Scientist: Which surface of the target, a Catellatospora thioredoxin, does this 78-residue minibinder cover? Here are the sequences.

Target: MGTVEFTTDNFVEQTSGEGITFIDFWAEWCGPCKRFAPVYERAAESHPDITFGKVDTEAQQELAAMFNIQSIPTIMAIRDDVVVYSEPGAMPDAAFTDLIKKVREIDPERLKAAKTEHEDHAH

Starting binder: QKFSKKQLKVFFRIFMRAVKFFKSNGIGDTDNLKKQAQYFKEKLEEFLEEEEEEDEDDEEFAEEFIKKLKEVLKELAQ

Colleague: A largely hydrophobic patch formed by helices and a strand, with charged residues around it. The binder's first helix runs from target V12 past D81 and the V82–V84 strand to R110, while its second lies against target A65 through N68. All structures and binding changes here come from prediction, with nothing measured at the bench.

Scientist: Each step substitutes a binder residue in the template, meaning the best design so far. What does N25I do?

Colleague: It ranks about level, so the template stays. In the first helix, N25 hydrogen-bonds to target R110. Isoleucine can only rest against that arginine, but binder S24 picks up a hydrogen bond to it, which may compensate. The salt bridge from binder R13 to target D81 disappears, as does binder F21's contact with target A114.

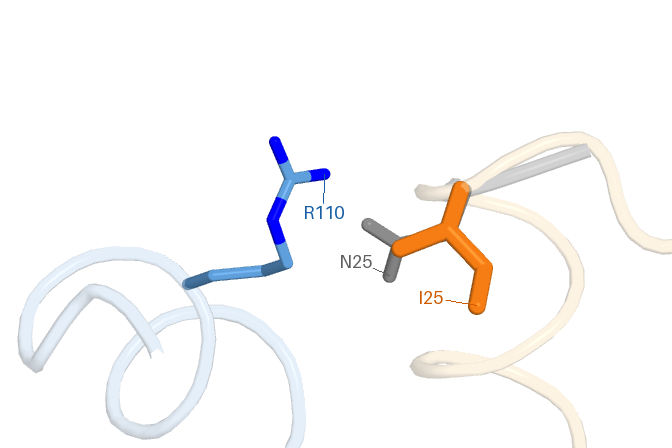
N25I beside target R110, with the old side chain gray, the new one orange and target residues blue. In every panel, a dashed line is a polar contact in that particular model; some don't hold up in repeat predictions, and the text doesn't count them.

Scientist: And M16E, in the same helix?

Colleague: The design is far less likely to bind, by the model, and has no reliable placement on the target. M16 makes no consistent target contact, so the contacts don't explain the drop.

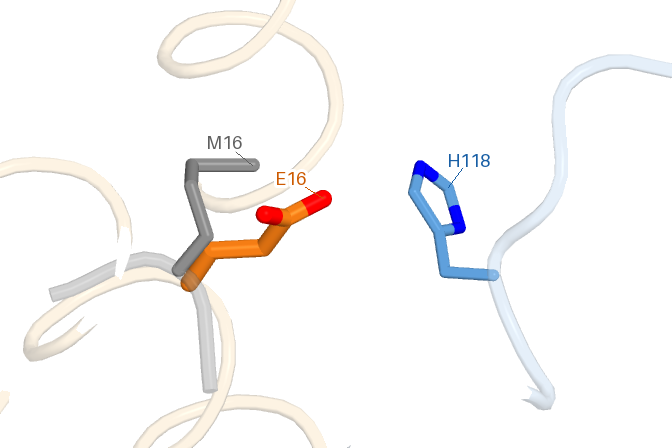
M16E, shown with target H118.

Scientist: What about K43G, in the second helix?

Colleague: That ranks far lower, and the model cannot place the binder with confidence. K43 only grazes target E62 and M66. Glycine removes a positive charge near the glutamate and tends to destabilize helices, and either could contribute.

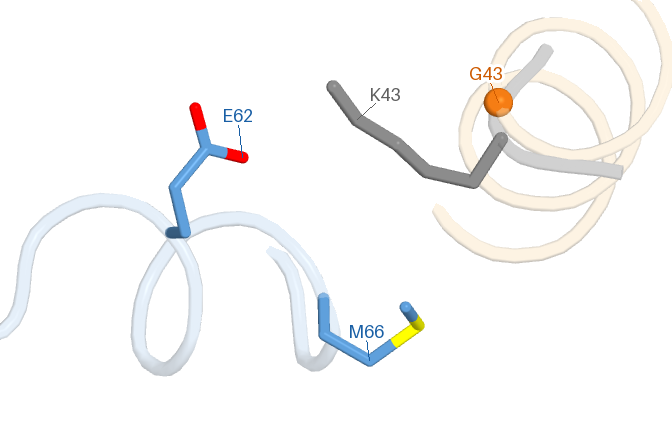
K43G laid onto the earlier design's pose, with target E62 and M66.

Scientist: How does F21M fare?

Colleague: It underperforms badly in silico. From the first helix, the phenylalanine ring lies against target V82, V84, I106, R110 and A114. Methionine keeps only V82 and A114, and a new salt bridge from binder R17 to target E119 doesn't rescue it. A flexible chain seems a poor replacement for a broad ring here.

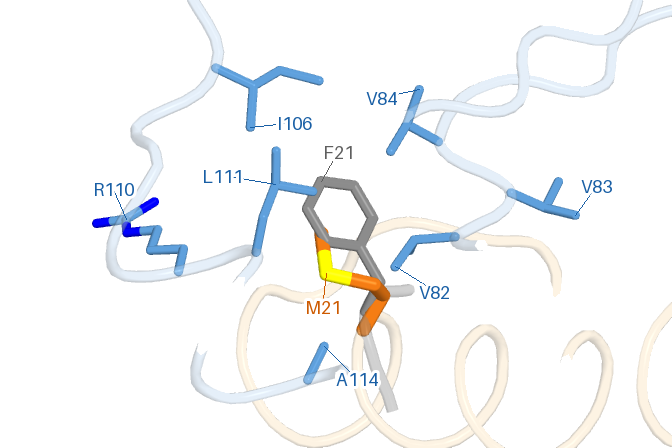
F21M among target residues including V82, V84, I106, R110 and A114.

Scientist: What happens with R17N?

Colleague: This design ranks higher and becomes the template. In the first helix, R17 forms a salt bridge with target D81 and leans on V82 and K115. Asparagine keeps the latter contacts and trades the bridge for a hydrogen bond to D81's backbone. A short, neutral amide may suit that spot better, and it takes a positive charge away from target K115.

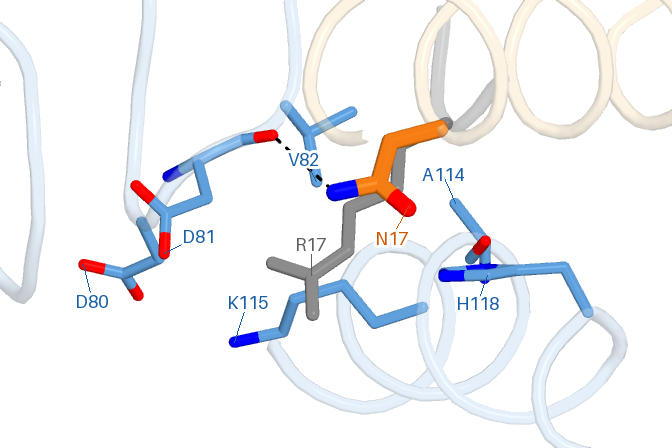
R17N with nearby target residues, including D81, V82 and K115.

Scientist: With N17 in place, what about R13K?

Colleague: The rank hardly moves, and R13 stays. Sitting a helical turn before N17, either residue forms a salt bridge with target D81, and lysine also packs against it. The shared positive charge apparently makes them interchangeable.

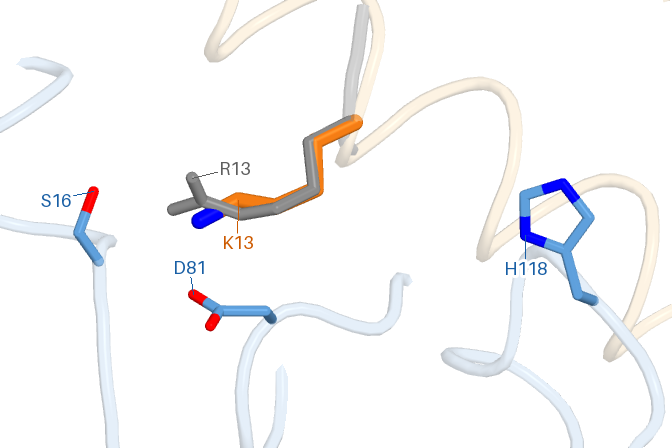
R13K with target S16, D81 and H118.

Scientist: Back in the second helix, what does K43E do?

Colleague: It makes binding less likely, by the model. In the current template, K43 forms a salt bridge with target E62, and glutamate replaces that attraction with like charges close together. Since glycine also does poorly, the lysine's positive charge looks useful.

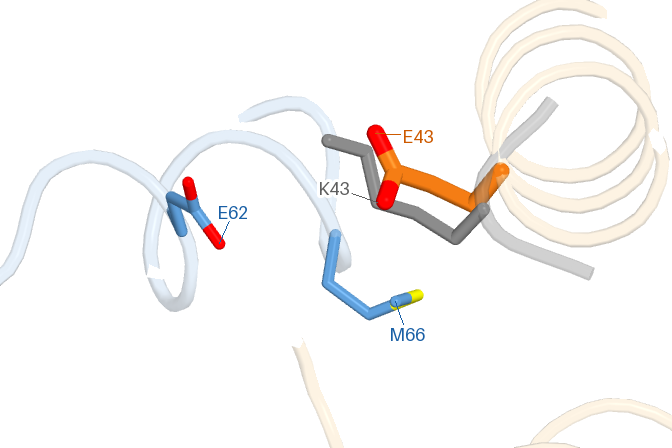
K43E near target E62 and M66.

Scientist: And F22L?

Colleague: A large fall in rank. F22, in the first helix, covers target V83 and V84, whereas leucine just brushes V83. Binder F21 gains a contact with target L111, but that doesn't make up for it. Leucine is hydrophobic too, so it probably lacks the reach or shape to cover the strand.

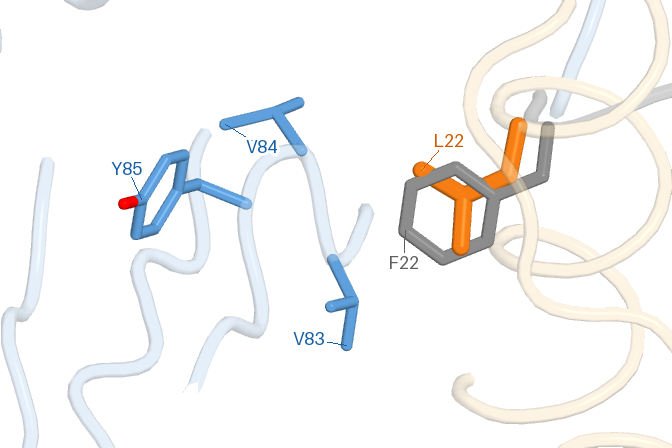
F22L beside target V83, V84 and Y85.

Scientist: How about Q36M?

Colleague: It underperforms by a wide margin in silico. From the second helix, Q36 hydrogen-bonds to the backbone of target F67 and packs against F67 and N68. Methionine has a similar length but no amide, and retains only the F67 packing. Binder F11 also loses target F67, and binder N32 moves its hydrogen bond from target N68's backbone to its side chain. The glutamine may hold this region in register.

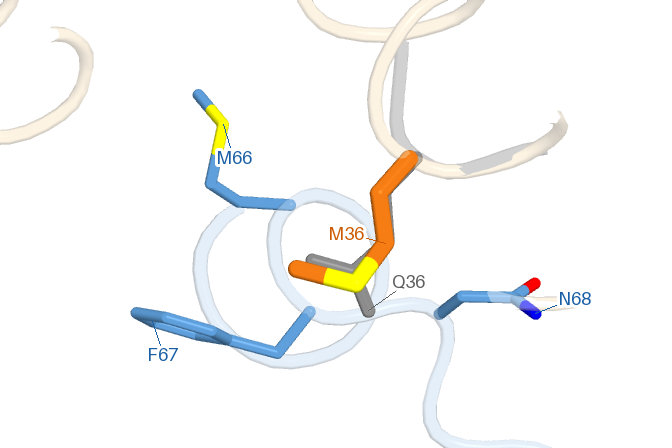
Q36M with target M66, F67 and N68.

Scientist: What if that substitution is Q36L instead?

Colleague: Again the design ranks far lower, this time without a dependable pose. There are no new contacts to interpret, but leucine's side chain cannot supply the hydrogen bond to target F67 either.

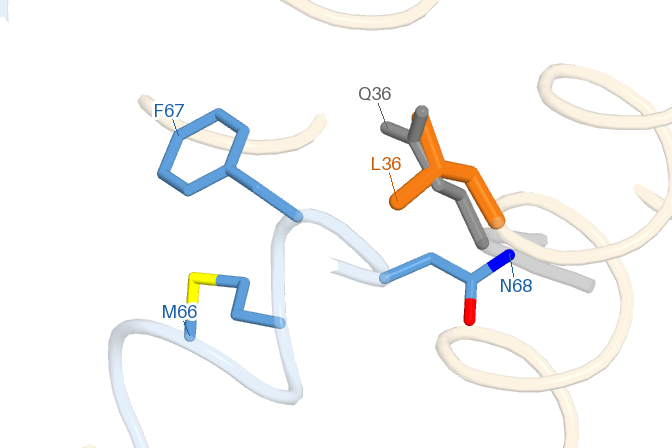
Q36L with target M66, F67 and N68.

Scientist: What does the model make of F21H?

Colleague: It finds the design much less likely to bind and settles on no convincing pose. In the template, F21 sits against target V82, V84, R110 and A114. Histidine is a ring, but a smaller and more polar one, which likely suits those hydrophobic surfaces poorly.

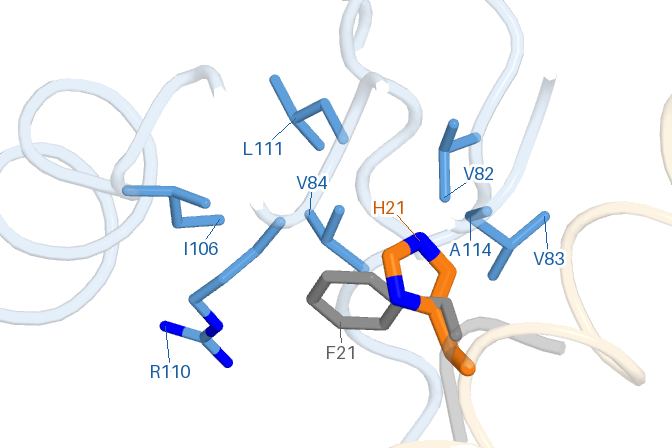
F21H laid onto the earlier design's pose, with target residues including V82, V84, R110 and A114.

Scientist: And I14Y, also in the first helix?

Colleague: It ranks about the same, so it isn't adopted. I14 lightly touches target F11, T15, F67, D81 and V83. Tyrosine hydrogen-bonds to target T15 and to the backbones of T15 and S16, and packs against T15, I78 and D81. Meanwhile binder A18 loses target V83. The position has room for a bigger residue, but new contacts don't guarantee a predicted gain.

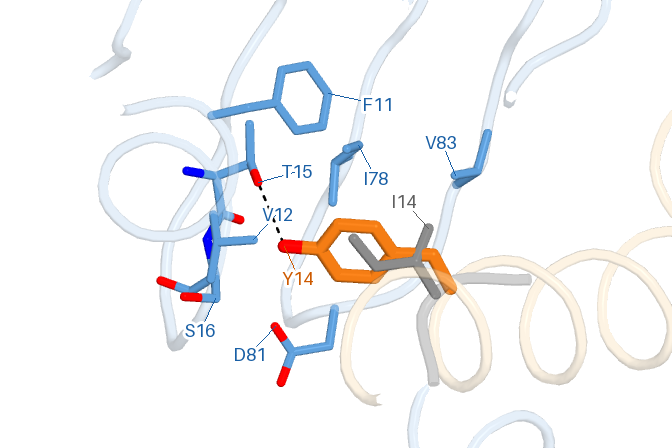
I14Y among target residues including T15, S16, I78 and D81.

Scientist: What comes of A18T?

Colleague: It outperforms the template in silico and is carried forward along with N17. In the first helix, A18 simply rests on target V83. Threonine keeps that contact and adds a hydrogen bond to V83's backbone, so its mix of methyl and hydroxyl plausibly suits an exposed strand. Nearby, binder I14 now packs against target D81, while binder F22 loses V83.

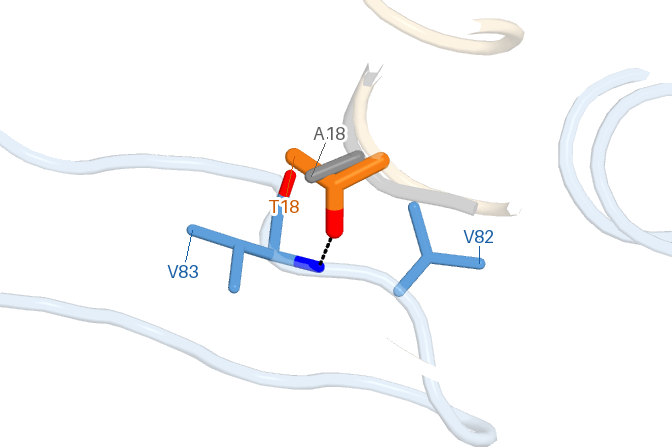
A18T beside target V82 and V83.

Scientist: On this template, how does Q36R do?

Colleague: It ranks lower. Arginine still lies against target F67 and N68 but misses the hydrogen bond to F67's backbone, and a new one from binder N17 to target T116's backbone doesn't offset that. Being polar appears insufficient, and glutamine's length and geometry probably matter too.

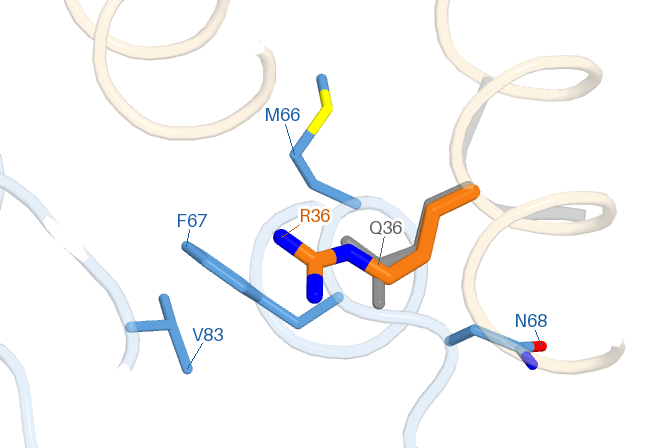
Q36R with target M66, F67, N68 and V83.

Scientist: What about D57E, in the third helix?

Colleague: The model sees essentially no difference, and D57 stays. Neither residue makes a lasting contact with the target, and the charge is unchanged.

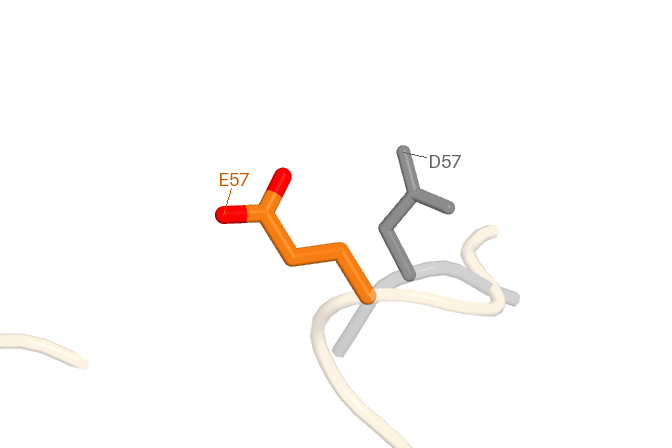
D57E, with no target residue close enough to be drawn.

Scientist: And V10A?

Colleague: It performs on a par in silico, so the template keeps valine. From the first helix, alanine still reaches target V12, and binder R13 gains a hydrogen bond to target S16. Valine's extra bulk seems dispensable.

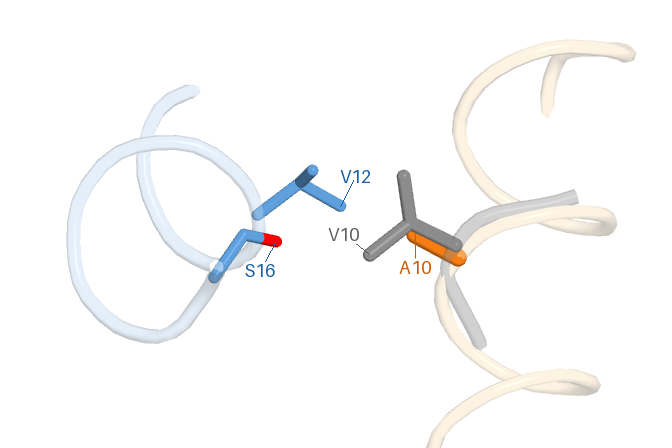
V10A near target V12 and S16.

Scientist: How does F21Y compare?

Colleague: It is about as likely to bind, by the model, and F21 remains. Tyrosine preserves the contacts with target V82, V84, R110 and A114 and adds L111. Set beside methionine and histidine, this suggests that the site wants a six-membered aromatic ring and tolerates a hydroxyl on it.

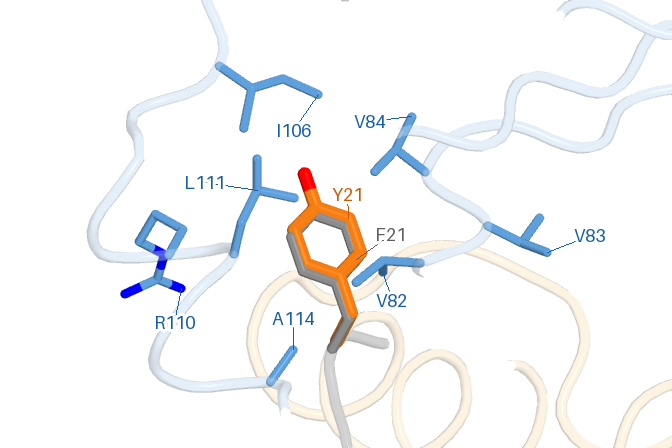
F21Y among target residues including V82, V84, R110, L111 and A114.

Scientist: What does Q36L do now that T18 is present?

Colleague: It underperforms in silico here too, and the binder shifts on the target. Leucine loses the backbone hydrogen bond and only skims target F67, N68, M76, V83 and S86. Binder F15, F21 and I27 gain contacts with target M66, L111 and V103, respectively. However, binder N25 and N32 lose their hydrogen bonds to target R110 and N68, and binder K20 leaves target A113. That fits a role for glutamine in fixing the pose.

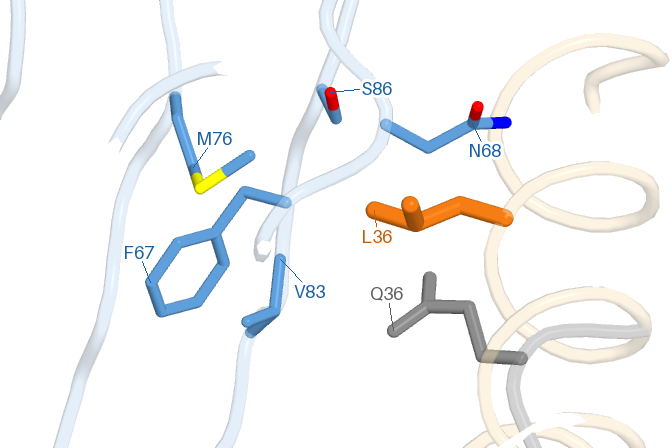
Q36L with the old binder laid onto the new pose, near target F67, N68, M76, V83 and S86.

Scientist: And F3L, in the loop before the first helix?

Colleague: It ranks far below the template. F3 lies across target T8, E62 and M66, and leucine no longer packs against E62. Binder F11 also loses target L63, and binder K20 loses target A113. Binder K2 gains a backbone hydrogen bond to target E62 and binder F21 reaches target L111, without rescuing the design. The ring may help seat this end of the binder.

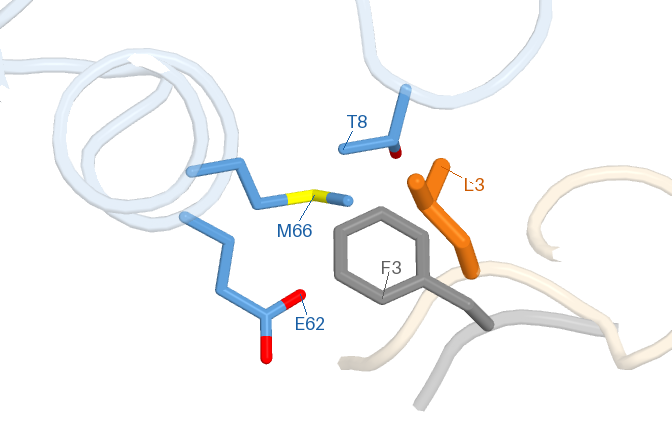
F3L with target T8, E62 and M66.

Scientist: Which design comes out best overall?

Colleague: The one carrying R17N and A18T. It ranks far higher than the start, and its predicted interface is confident.

Final binder: QKFSKKQLKVFFRIFMNTVKFFKSNGIGDTDNLKKQAQYFKEKLEEFLEEEEEEDEDDEEFAEEFIKKLKEVLKELAQ

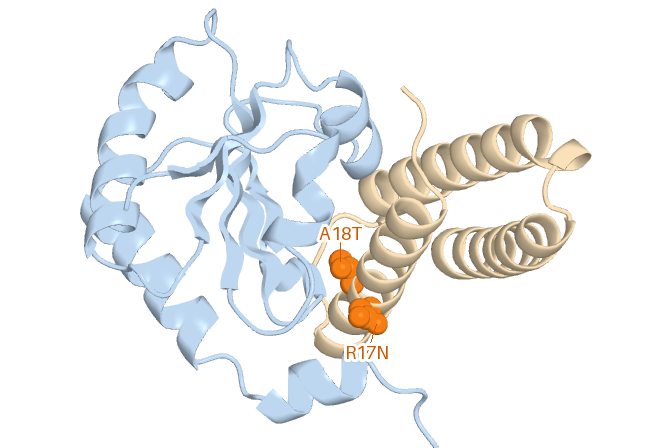
The whole final complex, with the target pale blue, the binder pale orange and the side chains that differ from the start as orange spheres.

Scientist: So what does this target want from a binder?

Colleague: The predictions favor aromatic rings over its hydrophobic surfaces: binder F3 by target T8 and M66, F22 by the strand, and phenylalanine or tyrosine at 21 against target V82, V84 and A114. Binder F11, Y39 and F40 also cover target M66, though no step tests them.

They also favor polar side chains that reach the target's backbone: binder N17 to D81, T18 to V83 and Q36 to F67. Lysine at binder 43 complements target E62, and either arginine or lysine at 13 pairs with target D81. Binder positions 10, 14, 25 and 57 tolerate the substitutions tried.

The changes to avoid, by the model, are leucine at 3 or 22, methionine or histidine at 21, methionine, leucine or arginine at 36, and glycine or glutamate at 43. Glutamate at 16 belongs with them, even though the methionine it replaces has no consistent contact with the target.